How does a nanobody grip a surface where greasy side chains lie among charged groups and exposed backbone? This site, on a YCII-related domain-containing protein from Actinomycetes, asks a binder to cover nonpolar helix and strand residues without stranding their polar neighbours away from water.

Target: MHDLADKNKYVGFLFMRISPEYFALGREGIHEVSAEHARDLGRFAKQLTHVVCTGVNGKYDQVTMVEADTLEEINAAATAFRMGAKARYIEIVDIVVGMKAPPRGLANRSSQPG

Starting nanobody: EVQLVESGGGLVQAGGSLRLSCAASGFTVSSSWMGWYRQAPGKQRVVVASIRSDGRTEYANSVKGRFTISRDNAKNTVYLQMNSLKPEDTAVYYCARFGFSDGDAYLSWGQGTQVTVSS

Structure prediction before any mutation:
Amino acid sequence: MHDLADKNKYVGFLFMRISPEYFALGREGIHEVSAEHARDLGRFAKQLTHVVCTGVNGKYDQVTMVEADTLEEINAAATAFRMGAKARYIEIVDIVVGMKAPPRGLANRSSQPG
Amino acid sequence: EVQLVESGGGLVQAGGSLRLSCAASGFTVSSSWMGWYRQAPGKQRVVVASIRSDGRTEYANSVKGRFTISRDNAKNTVYLQMNSLKPEDTAVYYCARFGFSDGDAYLSWGQGTQVTVSS
Repeated sequence: MHDLADKNKYVGFLFMRISPEYFALGREGIHEVSAEHARDLGRFAKQLTHVVCTGVNGKYDQVTMVEADTLEEINAAATAFRMGAKARYIEIVDIVVGMKAPPRGLANRSSQPG
Repeated sequence: EVQLVESGGGLVQAGGSLRLSCAASGFTVSSSWMGWYRQAPGKQRVVVASIRSDGRTEYANSVKGRFTISRDNAKNTVYLQMNSLKPEDTAVYYCARFGFSDGDAYLSWGQGTQVTVSS
């Protein structure tokens, strides 16, 4: 009856820079902004994977991965960063959106390299 | 243990220059996001300049063209060259390292060095 096979088929990668001003908020200020940001994201707050990369990659400060059933959900996550509580402190500098490849043994029986 | 030690502050006349230094230990400056903040009496601490691991820099509008952040990776040291100083630049200047622990943002701060610009 319930089929979850195609759940979260879209993946978005949000590439972001974080303003030094965010860190000047202090512990309480960061907590308040983060809590409001979680409300901006709504039900997707727990579905995001955040990769902190400032020490390894100087081009981006954070890459956030969003797995979603629809492209509209990826757009909603990006909107939360652009228009919500964190908008003053972050800049999305690129977005890459794709679809998960089918699981091995289901859709790909080709000998193509890959 | 992470340590940040600022030096080079002092009293200078308007139009003058100072170079601040931040000697770091317990971590590698070249792979870190480093910055300078300042706090004037009765005001909040604000960002002045930052330098990312790839060397990219950012400046507050009030100091663009006058201040330059740089680093010497061999000495594990960050600098702030301050030129054309104005009385409004008077503040305690703090070296800072941006970090993340368990996904939370945090700063490590030095003790600060006083810069006083007389008119």

All structures and binding outcomes here are computed, not measured. Residues are numbered sequentially along each chain, not by an antibody scheme.

At the start, binder W33, F98, F100, A105 and L107 surround target F23, while binder Y37 and V47 meet target P20, and binder R52 pairs with target D61. Each round alters the parent, the best design so far, and every replacement is in the binder.

## Round 1

Q: Is W33->K + F98->Y + G99->I deleterious to binding?

A: Yes, it is predicted to be, and the parent stays. Binder W33 spans target I18, S19, P20, F23, T54 and D61, and binder F98 rests against P20 and F23. The variant cannot be placed reliably. Trading the broad indole for a charged chain is a plausible cause, though it is not tested alone.

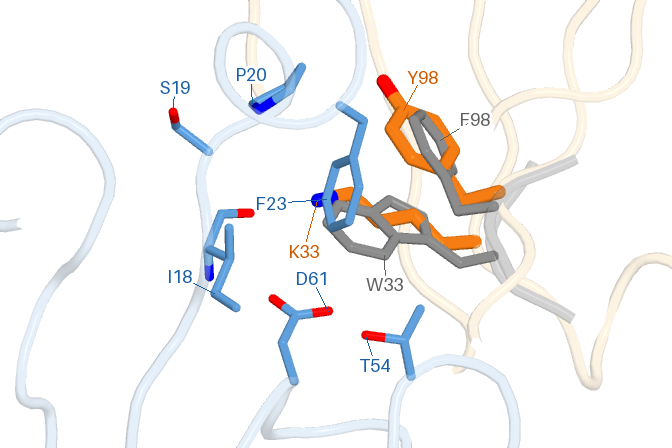
W33->K and F98->Y near target I18, P20, F23 and D61, with old side chains gray, new ones orange and target residues blue. Dashes in these pictures mark polar contacts in a single prediction; the text counts only contacts that most of the models share.

## Round 2

Q: Does S50->W help, hurt or make no difference?

A: It hurts predicted binding and is dropped. The small CDR2 serine only grazes target P20, and with tryptophan no dependable binding mode emerges. There may be too little room for a large ring.

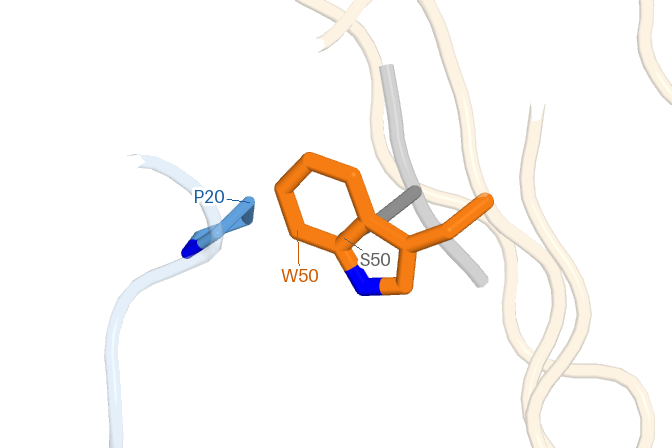
S50->W beside target P20.

## Round 3

Q: How does F98->R + F100->W + L107->N look for binding?

A: Poor: modelled binding deteriorates, so the parent stands. All three original CDR3 residues lie against target F23, with binder F100 also reaching target I18 and V52. The variant's position is uncertain, but adding charge, bulk and an amide together probably disrupts this nonpolar cluster.

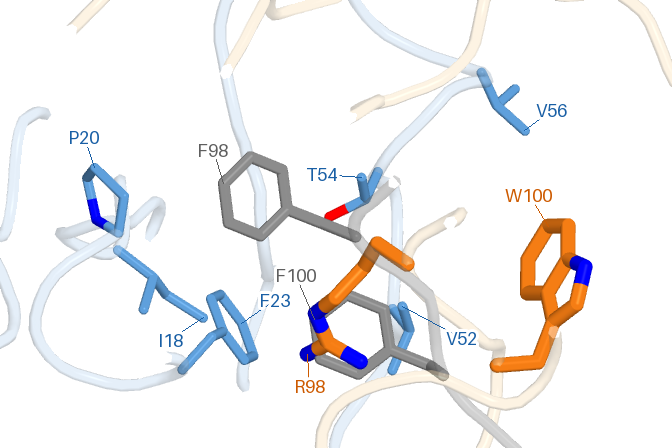
F98->R and F100->W among target I18, P20, F23 and V52.

## Round 4

Q: After G99->L + D102->G + A105->P, does the nanobody bind more or less avidly?

A: More avidly, by prediction, and this becomes the parent. In CDR3, proline keeps alanine's contacts with target Y22 and F23 and adds I30. Binder L99 only brushes the target, position 102 still has no steady partner, and binder W33 loses target S19. Proline may extend the nonpolar contact and stiffen the loop, but the credit belongs to the set.

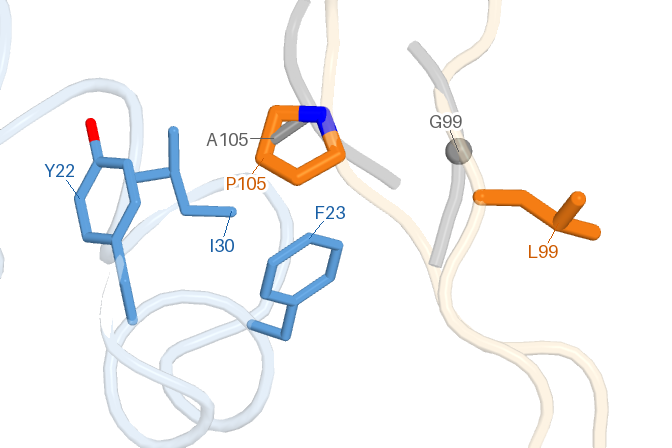
A105->P and G99->L with target Y22, F23 and I30.

## Round 5

Q: Would R52->L be considered an affinity-maturing change?

A: No, it sharply erodes predicted affinity and is discarded. This CDR2 arginine forms a salt bridge with target D61 and a hydrogen bond to the backbone of target I18. Leucine can make neither, which likely explains why no convincing complex forms.

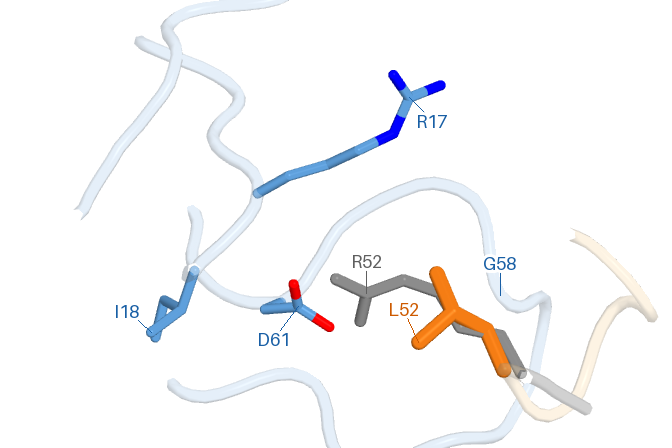
R52->L laid onto the parent's pose, near target R17, I18 and D61.

## Round 6

Q: Does S31->Y + S53->T + R56->G leave binding intact?

A: Yes, essentially untouched in the model, and the parent is retained. Removing binder R56 gives up packing against target R17 and a hydrogen bond to the backbone of target G58. The new T53 takes over that bond and meets target G55, perhaps compensating. Like charges stay close, since binder R52 now approaches target R17.

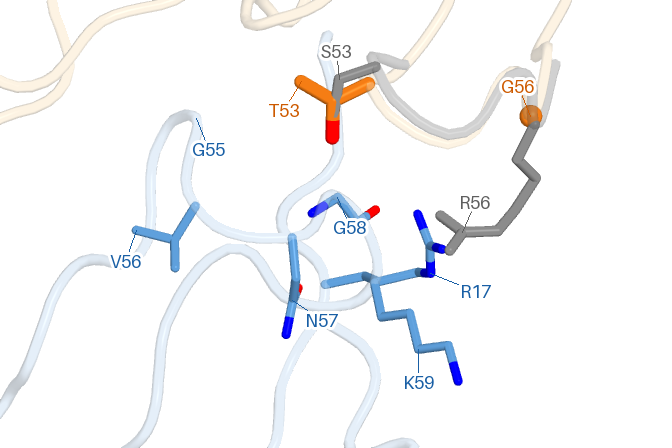
S53->T and R56->G near target R17, G55 and G58.

## Round 7

Q: Is F98->L deleterious to binding?

A: No, it is predicted to be advantageous, and it is carried forward. Leucine touches the same target residues as phenylalanine, P20 and F23, so the contacts alone do not explain the gain. A smaller nonpolar side chain may fit more comfortably against this helix.

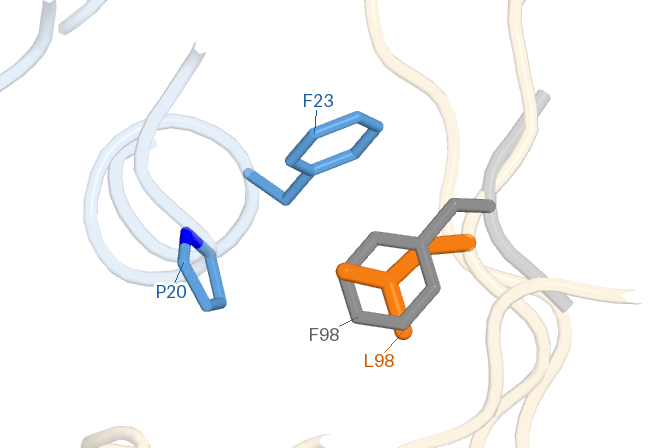
F98->L against target P20 and F23.

## Round 8

Q: How does R56->H rate: helpful, harmful or neutral?

A: Neutral for computed binding, so it is not kept. Histidine still leans on target R17 and avoids the like-charge pairing, but loses the hydrogen bond to target G58. The two effects may cancel.

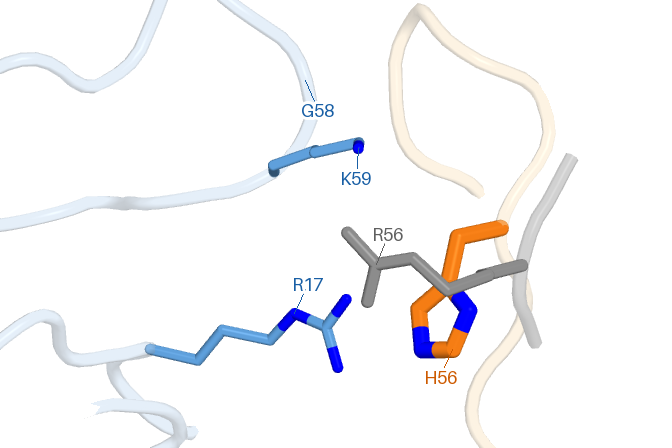
R56->H beside target R17, G58 and K59.

## Round 9

Q: How does L99->E look for binding?

A: Very poor: predicted binding deteriorates greatly, and leucine stays. The leucine only skims target F23, so lost contact hardly explains why the variant has no reliable placement. A carboxylate may be costly beside the nonpolar cluster, or may reshape CDR3.

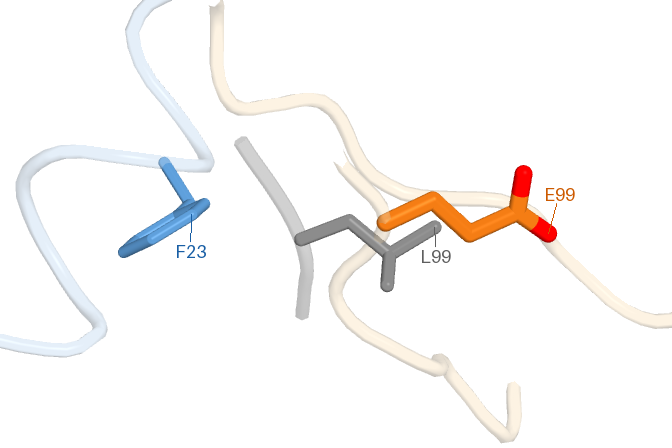
L99->E laid onto the parent's pose, near target F23.

## Round 10

Q: After L107->A, is the target bound more or less avidly?

A: More avidly, the model suggests, giving a new parent. Alanine largely withdraws from target F23, and binder L98 loses target P20, but binder D104 gains a hydrogen bond to target S34. Less bulk may let CDR3 settle into a better position.

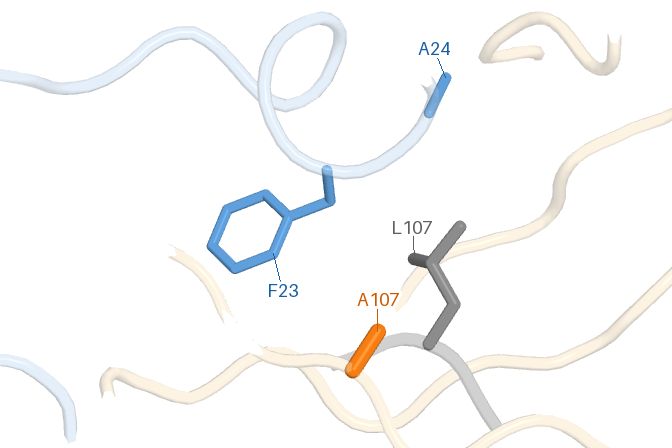
L107->A beside target F23 and A24.

## Round 11

Q: Would R56->K + L98->W + F100->K count as affinity maturation?

A: No, computed affinity falls steeply, and the parent remains. Binder F100 covers target I18, F23, V52 and T54, whereas lysine there keeps only V52. The new W98 reaches target V52 and T54, but binder P105 loses target I30 and K56 has no steady partner. Charge on the nonpolar patch and crowding at position 98 are both plausible causes.

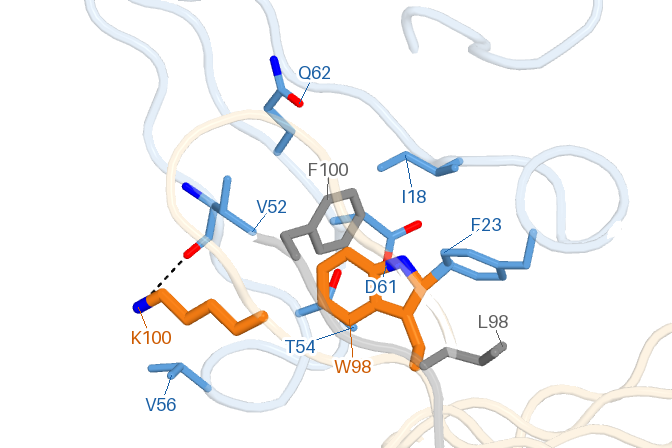
F100->K and L98->W among target I18, F23, V52 and T54.

## Round 12

Q: Does R56->N + L98->F + L99->F leave binding intact?

A: No, it severely impairs predicted binding and is set aside. Contacts at binder positions 98 and 99 look unchanged, but N56 lacks the bond to target G58, binder W33 loses target D61, and binder D104 loses target S34. Two added rings may shift CDR3, consistent with the preference for L98 in round 7.

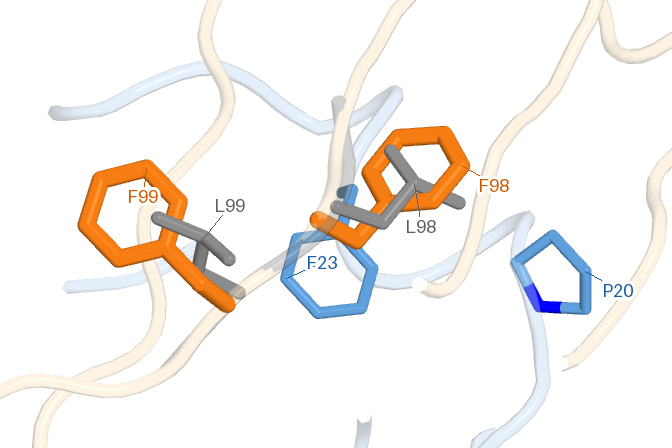
L98->F and L99->F near target P20 and F23.

## Round 13

Q: Is R56->I + F100->I + P105->N deleterious to binding?

A: No, it is predicted to be neutral, and the parent is unchanged. Binder I100 keeps target I18 and V52, exchanging F23 and T54 for D61. Binder I56 disengages, N105 loses target I30, and W33 loses target T54 and D61, while binder A107 closes onto target F23. Keeping position 100 nonpolar may help the interface absorb these shifts.

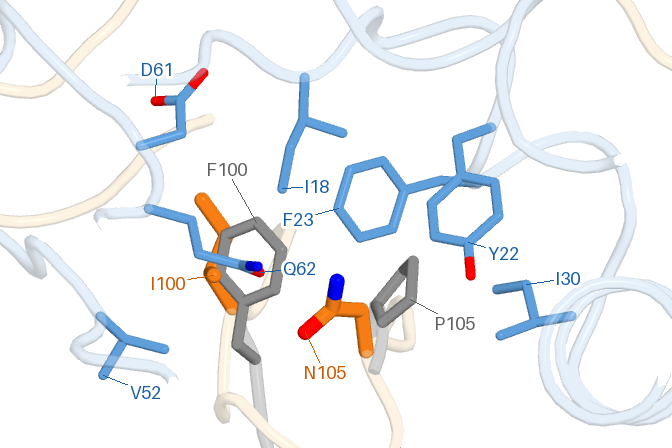
F100->I and P105->N with target I18, Y22, F23, I30 and V52.

## Round 14

Q: Does D54->S + R56->S + L99->Y help, hurt or do neither?

A: Neither, in the prediction, so it is not adopted. The CDR2 serines loosen contact with target G58 and R17, while binder E58 gains a salt bridge to R17, possibly offsetting the loss. Tyrosine, like leucine, merely grazes target F23, so a ring at binder position 99 can be tolerated.

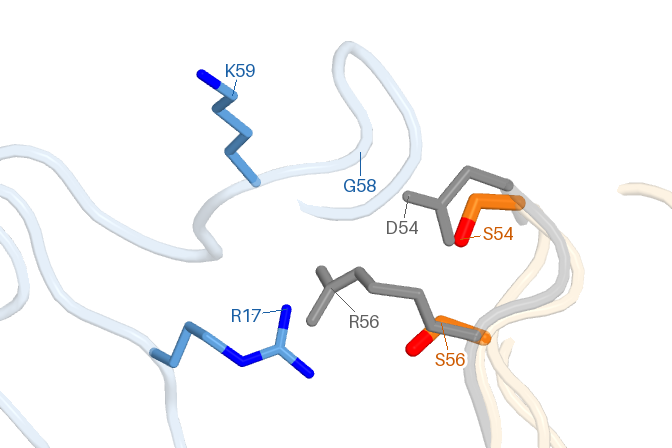
D54->S and R56->S near target R17, G58 and K59.

## Round 15

Q: How does W33->M + E58->M + L98->F look for binding?

A: Very poor: modelled binding drops markedly, and the parent holds. No trustworthy arrangement is found. Binder E58 only brushes target P20, so suspicion falls on losing the broad CDR1 tryptophan and restoring the less favored F98, though their effects cannot be separated.

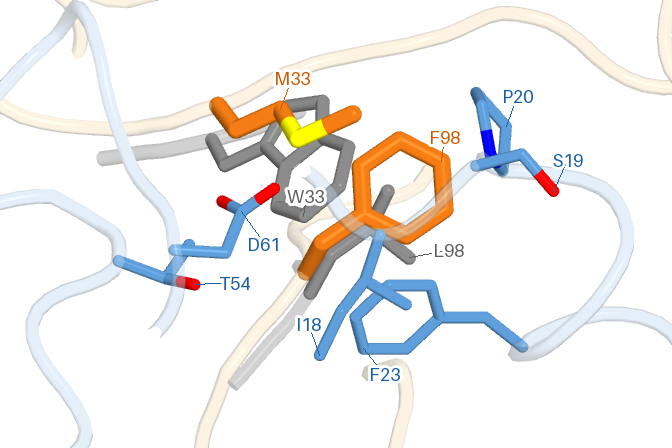
W33->M and L98->F among target I18, P20, F23, T54 and D61.

## Round 16

Q: After S31->T + S32->N + S101->D, does the nanobody bind more or less avidly?

A: More avidly, as computed, and all three enter the parent. Binder position 31 still just brushes target G55, while positions 32 in CDR1 and 101 in CDR3 have no steady contact before or after. The contacts do not explain the gain; an effect on loop shape is possible.

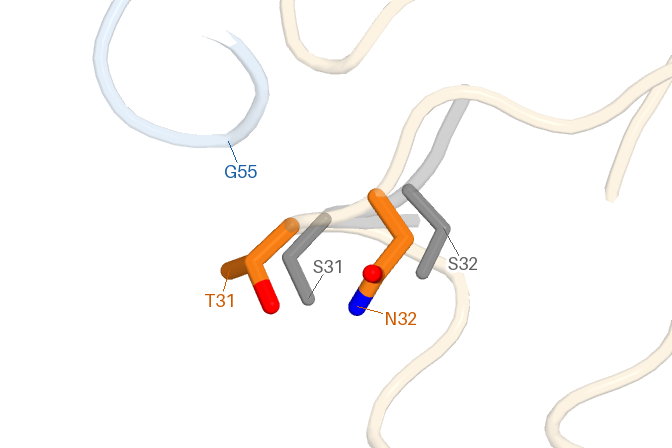
S31->T and S32->N near target G55.

## Round 17

Q: Would T31->E be considered an affinity-maturing change?

A: No, predicted affinity stays flat, and threonine is kept. Both residues only skim target G55. At this edge of the interface, the charge can probably remain in water.

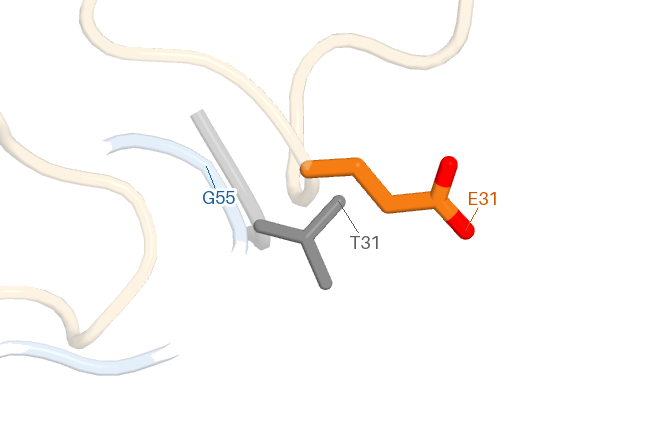
T31->E beside target G55.

## What this target wants

The best design comes from round 16 and carries S31->T + S32->N + F98->L + G99->L + S101->D + D102->G + A105->P + L107->A. It is predicted to bind far better than the start, with moderate confidence in its modelled interface.

Final nanobody: EVQLVESGGGLVQAGGSLRLSCAASGFTVSTNWMGWYRQAPGKQRVVVASIRSDGRTEYANSVKGRFTISRDNAKNTVYLQMNSLKPEDTAVYYCARLLFDGGDPYASWGQGTQVTVSS

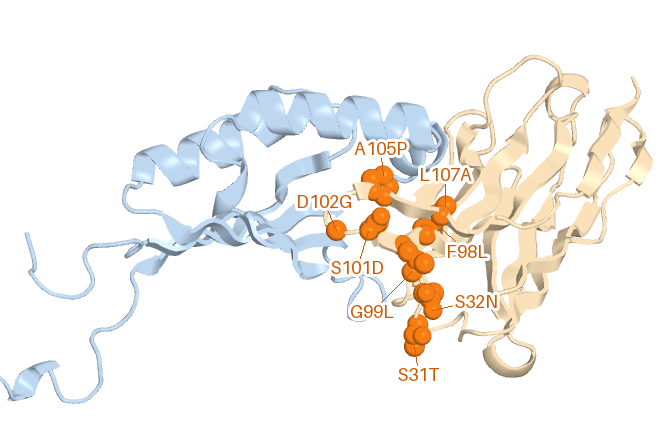
The final complex, with the target pale blue, the binder pale orange and side chains that differ from the start as orange spheres.

The predictions favor a fitted nonpolar cover over target I18, P20, F23 and V52. On the binder, that means a broad aromatic W33, leucine over phenylalanine at 98, a hydrophobic residue at 100 and a small one at 107. Binder P105 extends the cover to target I30, and framework Y37 and V47, never varied, hold target P20.

Around this core, the predictions favor binder R52 for its bonds to target D61 and the I18 backbone. In the final model, binder D104 also bonds to target S34 and K86. Binder positions 31 and 56 tolerate varied side chains.

The changes to avoid, as modelled, are losing R52, adding bulk at binder position 50 and placing an acid at 99. Positive charge at 33, 98 or 100 also looks unfavorable, though that evidence comes only from combined replacements.